The target was a lipocalin/cytosolic fatty-acid binding domain-containing protein from Prymnesiophyceae, possibly one domain of a larger chain. Its site comprised a short hydrophobic stretch and neighboring loops, approached by a 90-residue helical minibinder. All structures were computed rather than measured, so every binding effect is a prediction.

Target sequence: MLSALLALPAWNPGHDACPTVTTVGSADFSLAEWVRKSWFIQEQQVLDFQPVTSNYCVAATYNLEGKTVPFFKGKVATVYNYANNDQVNGPLTNAKNMTLCARAVNTTDSSRLAVAPCLLPNILAGPYWILGIGKAADGSYDWAVVIGGQPDVKWEDGCTTKESGVNNAGLWLFSRKPVASPEAIGKMHALLKAKGIARSRLHKVEQEGCTYHGFNMK

Starting binder sequence: SVKELKKELKRLIEEFKEAFEELIRKASPYLTGEELEELIKKYKRYTKELEEYLEDFDEFGKKYGEEALKLAIKLLKDKIEEPREKIKKI

This is the structural model for those sequences.
């Protein structure tokens, strides 16, 4: 309902106000397909615990295995993040000590999730919204764009999310393949442009040559 | 210490309640009755969850350590800004 409260005037690209972003929506989002296979991050913004020095072999695996979070009866997926520091196949990041939970908190839009450590209640979770999904020929997911909430920061000729904190922070380009095709990358960039979202603060993640040792890949 | 973090959490919960209540007051002229009802329900749910978390705070500190409690404090500070940012757009 805060999203409905914040429904601002209709978006017109190039105006001073940042537009209310749209997501894929419940009709076009399957949590079951989302969690079926691992995702490999192609580009991402800096965040407090996501520095550019950790942009090596970045991947995530989601599971629907009955995990719960406090005071919530809806669907929860565990999130197992993987990243190397300093180089391809370098030391693991320290973040693996805390299991994250993605919560299906929005009953009218299942593509608007929220993420926080599984021990925390939903009020402390950050938005985790699926902006777009590309499909392979067989109908399975191939790529996706994820954003950490409403892109309210003006940047260059568009808008983007913050690079710190949990409110409206973060932007990620996902691929089912460790290295996305140039075509998939181009489609994700075109999606951002069409939505008025600036991509110049995205950093490339190095995925070539990664072994993903210790990663629970699906 | 856990005592100091618990005192800080209690203070931040009150700050959150005040910010959200101001959002309700400032937004209400622009809402339908149904939208206002939903906003008030969200307020009540969020404050109940935070107050229950405060009641269990010492137990969470024993189970997960003081660093987990600091994370909850940091996240609540970020969440307090959400209603404040929305008020600025009204």
């Amino acid at each position: 309902m805060l999203s409905a409260l914040l429904a601002l005037p209709a978006w017109n690209p190039g105006h001073d106000a940042c537009p209310t972003v749209t997501t894929v929506g419940s009709a076009d989002f399957s949590l079951a397909e989302w969690v079926r296979k691992s995702w490999f991050i192609q580009e991402q913004q800096v965040l407090d615990f996501q520095p550019v020095t950790s942009n090596y072999c970045v991947a995530a695996t989601y599971n629907l295995e009955g995990k719960t979070v406090p005071f919530f009866k809806g669907k929860v997926a565990t999130v197992y993040n993987y990243a190397n520091n300093d180089q391809v196949n370098g030391p693991l990041t320290n973040a693996k000590n805390m299991t994250l939970c993605a919560r299906a908190v929005n009953t009218t839009d299942s593509s608007r999730l929220a993420v926080a450590p599984c021990l925390l209640p939903n009020i402390l979770a950050g938005p985790y919204w699926i902006l777009g999904i590309g499909k392979a020929a067989d109908g399975s997911y191939d790529w996706a764009v994820v954003i950490g909430g409403q892109p309210d920061v003006k940047w260059e000729d568009g808008c983007t999310t913050k690079e710190s904190g949990v409110n409206n922070a973060g932007l990620w380009l996902f691929s089912r393949k460790p290295v996305a095709s140039p075509e998939a990358i181009g489609k994700m960039h075109a999606l951002l442009k069409a939505k008025g979202i600036a991509r110049s603060r995205l950093h490339k993640v190095e995925q070539e040559g990664c072994t993903y040792h210790g990663f629970n890949m699906k | 210490s856990v005592k100091e973090l618990k005192k800080e959490l209690k203070r931040l919960i009150e700050e959150f309640k005040e910010a959200f209540e101001e959002l309700i007051r400032k937004a209400s002229p622009y809402l339908t009755g149904e939208e206002l009802e939903e906003l008030i329900k969200k307020y009540k749910r969020y404050t109940k969850e935070l107050e229950e978390y405060l009641e269990d705070f010492d137990e969470f500190g024993k189970k997960y350590g003081e660093e987990a409690l600091k994370l909850a404090i940091k996240l609540l500070k970020d969440k307090i800004e959400e209603p404040r940012e929305k008020i600025k757009k009204i």

Initially, binder helices 2 and 3 covered target Leu119, Leu120, Pro121, Ile123 and Leu124. Helix 2 also reached target Phe71, and helix 3 the target's Val166–Asn167 loop. Each candidate was made from the baseline, the best binder up to that point.

## Candidate 1

L71K, E82R and E85Q altered helix 3. Binder Leu71 had rested against target Met98 and Pro117, while Glu82 and Glu85 grazed target Asn167 and Lys162, respectively. With these mutations, predicted binding came out far weaker than for the baseline, and no reliable pose emerged. A charge at a hydrophobic contact was a plausible cause, although L71K was not tested alone.

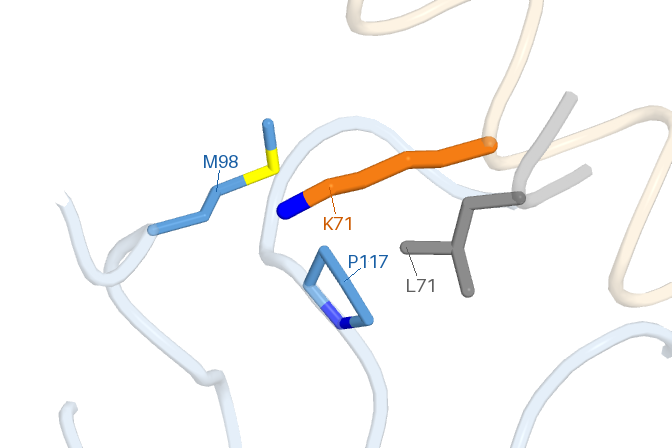
L71K near target Met98 and Pro117, with the old side chain gray, the new one orange and target residues blue. In every panel, a dashed line is a polar contact in that particular model; the text follows the consensus of the predictions, so the two can differ.

## Candidate 2

F20M and E38D changed binder residues without stable target contacts, and E49K reversed a charge lying against target Phe71. When these were introduced into the baseline, predicted binding declined sharply. The binder could not be placed with confidence. Loss of its Glu49 was the most direct explanation, though F20M might have disturbed the fold.

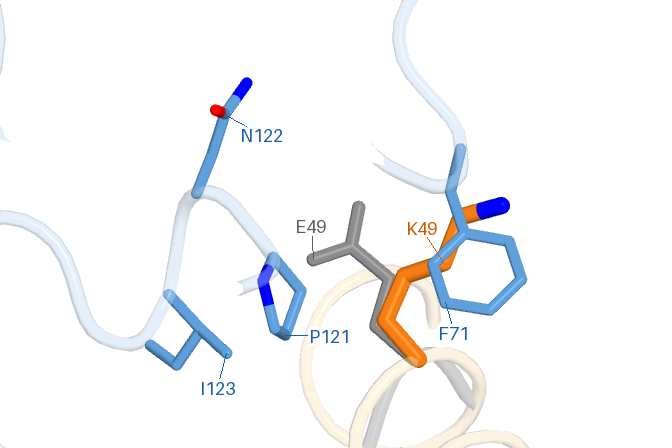
E49K, superimposed on the baseline pose, near target Phe71, Pro121, Asn122 and Ile123.

## Candidate 3

T47V replaced a helix 2 threonine lacking steady target contact, and E82I a glutamate that skimmed target Asn167. The predicted effect on affinity was strongly beneficial, and both were carried forward. Binder Ile82 packed against target Asn167, while binder Val47 still had no partner. Better packing at position 82 may have helped, but a contribution from T47V could not be excluded.

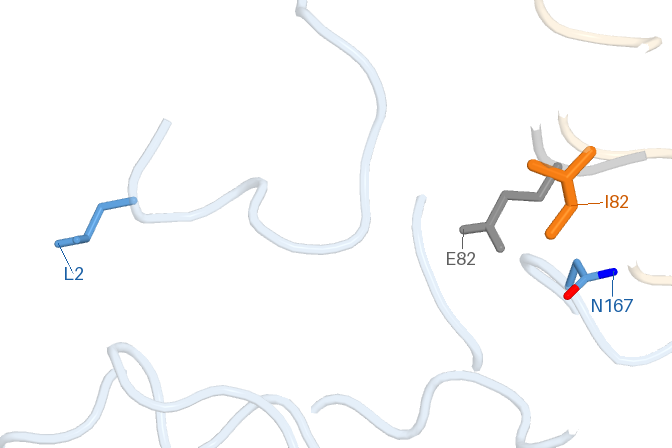
E82I near target Leu2 and Asn167.

## Candidate 4

D78H and K89I lay in helix 3. Binder Asp78 had touched target Val166 and made a backbone hydrogen bond to Asn167; binder Lys89 had formed a salt bridge with target Asp152. With this pair, modelled binding came out weaker. Binder His78 kept those contacts and added target Gly165, whereas binder Ile89 met target Pro13. The lost salt bridge or the histidine itself may have been responsible.

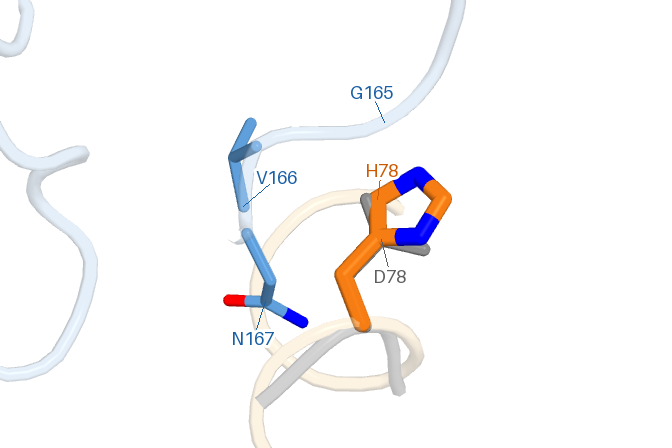
D78H near target Gly165, Val166 and Asn167.

## Candidate 5

L71V shortened the side chain facing target Met98 and Pro117. K79S removed a lysine that lay along target Ile123, Leu124 and Asn167, hydrogen-bonding to Asn167 and the Ala125 backbone. When both were introduced, predicted binding fell steeply, leaving no dependable pose. Serine was probably too short to replace the lysine's contacts, although L71V could also have contributed.

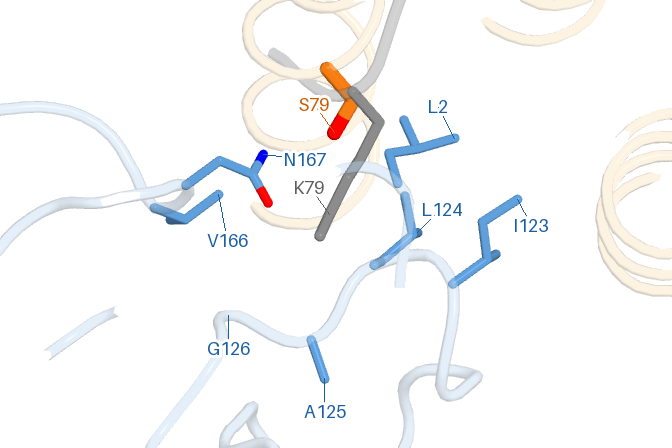
K79S near target Ile123, Leu124, Ala125 and Asn167.

## Candidate 6

Y53F removed a hydroxyl from the ring against target Leu120 and Pro121, and D78E lengthened the acid beside target Val166 and Asn167. The expected effect on affinity was beneficial, making this the baseline. Binder Phe53 additionally reached target Leu124, and binder Glu78 touched target Gly165 and hydrogen-bonded to the Val166 backbone. Binder Phe60 also gained target Leu119 and Leu120. A less polar ring and a longer reach both plausibly helped.

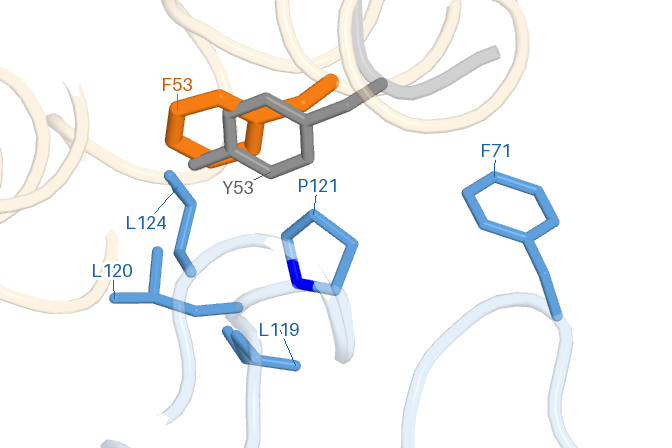
Y53F near target Leu120, Pro121 and Leu124.

## Candidate 7

Y46D replaced a helix 2 ring resting on target Ile123 with a small acid. With this mutation, predicted binding came out stronger, and it was retained. Binder Asp46 still touched target Ile123, but the pose shifted: binder Lys89 gained target Pro13, while binder Glu49, Phe60 and Ala68 lost packing with target Ile123, Leu120 and Met98, respectively. Removing the ring may have allowed better seating; the contacts alone did not explain the gain.

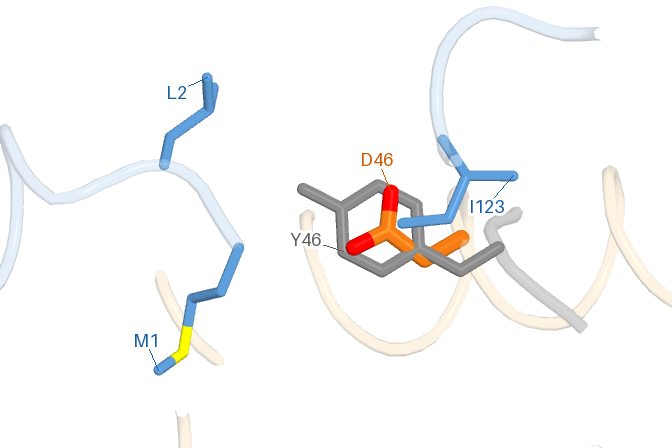
Y46D near target Met1, Leu2 and Ile123.

## Candidate 8

F53L changed the ring on target Leu120 and Pro121, and E78W the glutamate hydrogen-bonded to target Val166 and Asn167. When both were introduced, computed binding held steady, and the baseline was kept. Binder Leu53 only brushed target Phe71 and Leu124, while binder Trp78 covered target Asp48, Gly165 and Val166. New packing may have offset the lost interactions.

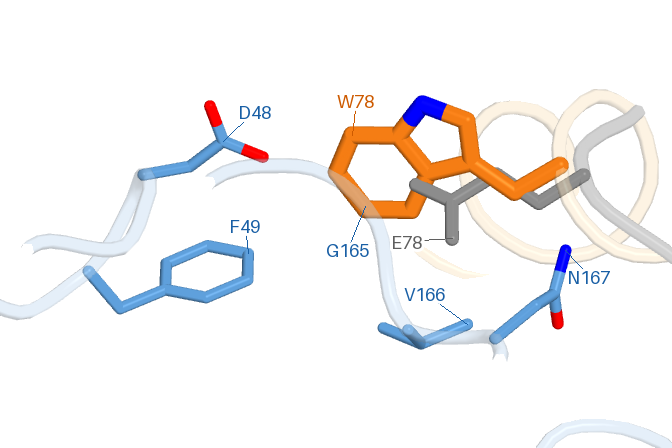
E78W near target Asp48, Gly165, Val166 and Asn167.

## Candidate 9

D46S, E52H and D56N removed three helix 2 acids, the first against target Ile123, the second against Phe71 and the third at that ring's margin. The predicted effect on affinity was detrimental. Binder Ser46 and His52 kept their partners, and Asn56 had none. Such small contact changes left the decline unexplained, although reduced negative charge might have mattered.

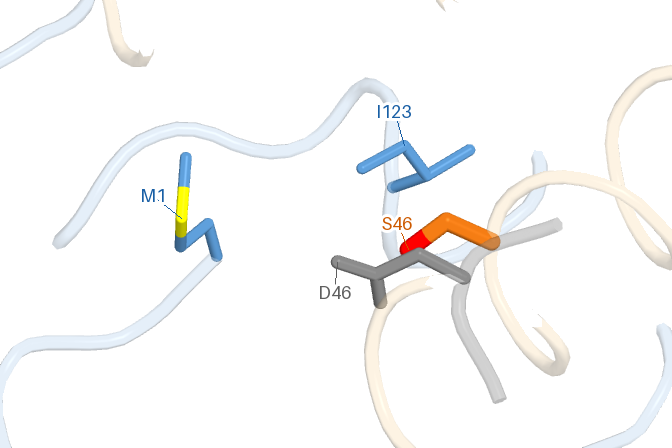
D46S near target Met1 and Ile123.

## Candidate 10

E35D, E52L and F60V also lay in helix 2. The two glutamates had contacted target Leu8 and Phe71, respectively, and the phenylalanine had grazed target Pro70 and Leu119. With these mutations, predicted binding came out stronger, and all three entered the baseline. Binder Asp35 and Leu52 kept the same partners, and Val60 skimmed target Leu119. Leucine plausibly suited the aromatic surface better than glutamate, but its effect was not isolated.

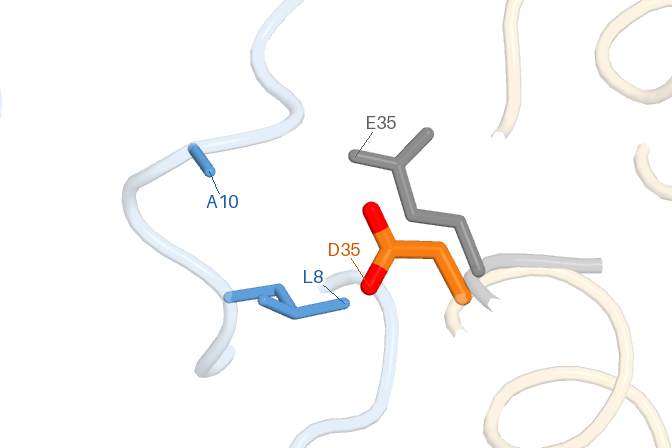
E35D near target Leu8 and Ala10.

## Candidate 11

D46I replaced the acid on target Ile123, and K79I the lysine engaging target Leu124, Ala125 and Asn167. When both were introduced, modelled binding dropped greatly, and no credible pose was found. Isoleucine cannot supply the lysine's side-chain hydrogen bonds, a likely cost, though branching at position 46 may also have hurt.

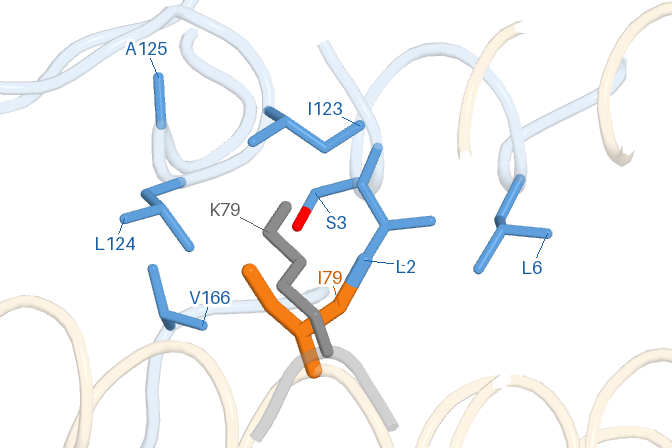
K79I near target Ile123, Leu124, Ala125 and Val166.

## Candidate 12

D46S and I82L changed residues touching target Ile123 and Asn167, respectively, and P83V a proline without stable target contact. No appreciable effect on affinity was expected, so the baseline stood. Binder Ser46 and Leu82 preserved those contacts in a shifted pose, where binder Lys79 exchanged packing on target Leu124 and Asn167 for Ile123. The replacements appeared tolerable, at least together.

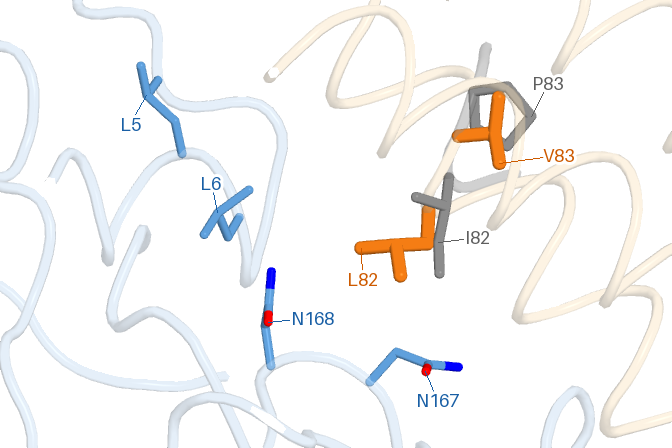
I82L and P83V near target Leu5, Leu6, Asn167 and Asn168.

## Candidate 13

A27Y enlarged a helix 1 alanine against target Trp11, while D46I and F53L altered residues on target Ile123 and on Leu120 and Pro121, respectively. With all three, predicted binding came out much weaker. The pose moved, binder Tyr27 and Leu31 both lacked the contact with target Trp11, and binder Leu53 kept only target Pro121. Crowding by tyrosine and thinner central packing were possible causes.

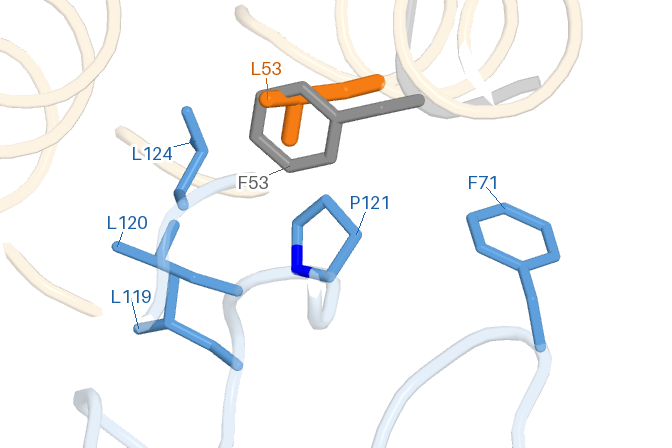
F53L near target Leu120, Pro121 and Leu124.

## Candidate 14

L23K and D56M changed residues lightly touching target Trp11 and Phe71, respectively. When they were introduced, predicted binding declined. Binder Met56 settled against target Phe71, but the pose shifted, and neither Lys23 nor Leu31 of the binder held target Trp11. A charge near that ring may have outweighed the added packing.

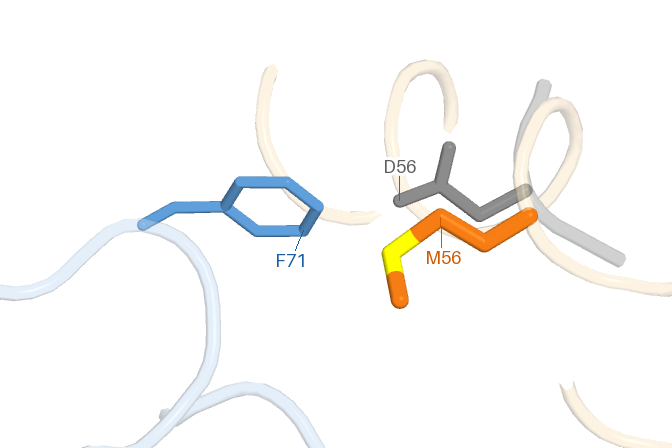
D56M near target Phe71.

## Candidate 15

D35E restored the original glutamate at the position facing target Leu8. The predicted effect on affinity was negligible, and the baseline remained. Binder Glu35 only grazed target Leu5. This suggested that the gain in candidate 10 came mainly from E52L, F60V or both.

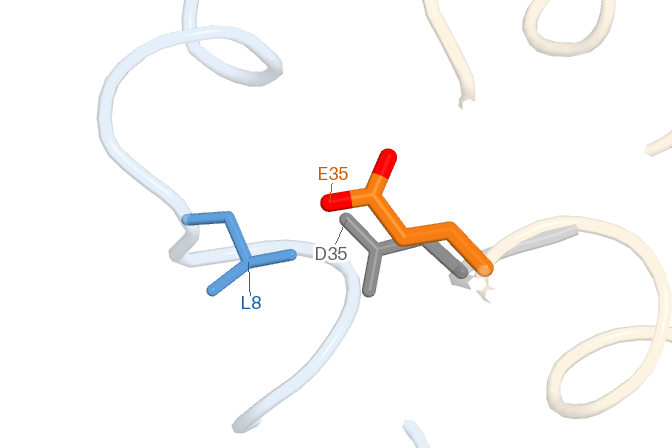
D35E near target Leu8.

## Candidate 16

D56Y replaced the aspartate at the edge of target Phe71. With this mutation, computed binding came out about equal to the baseline, which was kept. Binder Tyr56 found no lasting partner, suggesting a peripheral position. Binder Leu31 lost target Trp11 without evident cost.

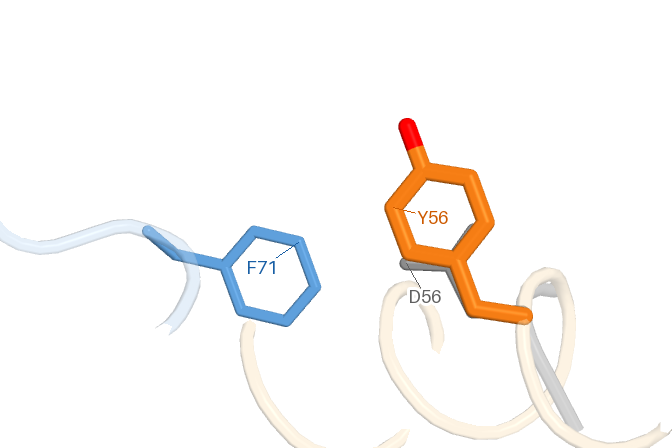
D56Y near target Phe71.

## Candidate 17

D46M changed the residue on target Ile123, and K89L a lysine by then only brushing target Pro13, Gly14 and Asp152. When both were introduced, predicted binding held steady, and neither was adopted. Binder Met46 retained target Ile123 and binder Leu89 packed against target Trp11 and Pro13, but binder Phe16 lost target Ile123. Gains and losses may have cancelled.

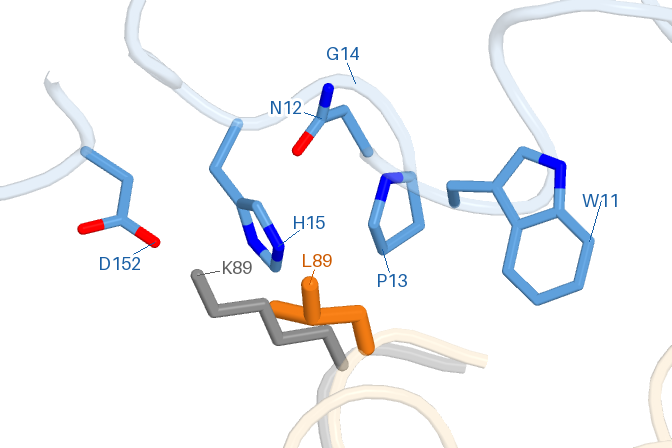
K89L near target Trp11, Pro13, Gly14 and Asp152.

## Final design and target preferences

Candidate 10 was the best overall, with far stronger predicted binding than the start. It carried E35D, Y46D, T47V, E52L, Y53F, F60V, D78E and E82I.

Final binder sequence: SVKELKKELKRLIEEFKEAFEELIRKASPYLTGEDLEELIKKYKRDVKELELFLEDFDEVGKKYGEEALKLAIKLLKEKIEIPREKIKKI

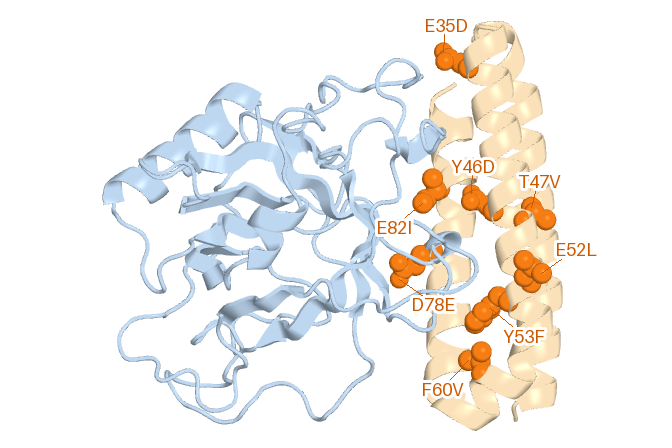
The final complex, with the target pale blue, the binder pale orange and side chains differing from the start as orange spheres.

The predictions favored a hydrophobic center: binder Phe53 on target Leu120 and Pro121, binder Leu50 on target Ile123, and binder Leu75 and Leu76 on target Leu124. Aliphatic side chains at binder positions 52, 71 and 82 flanked it, meeting target Phe71, Pro117 and Asn167, respectively. Long polar side chains bonded to the target backbone: binder Glu49 to target Asn122 and Ile123, binder Glu78 to target Val166, and binder Lys79 to target Ala125. Aspartate was preferred to tyrosine at binder position 46, while positions 35 and 56 tolerated some change.

The predictions argued against replacing binder Lys79 or Leu71, reversing the charge at position 49, placing isoleucine at 46, and adding bulk at 27 or charge at 23 beside target Trp11. Each of these cautions rested on combined mutations, so individual contributions remained uncertain.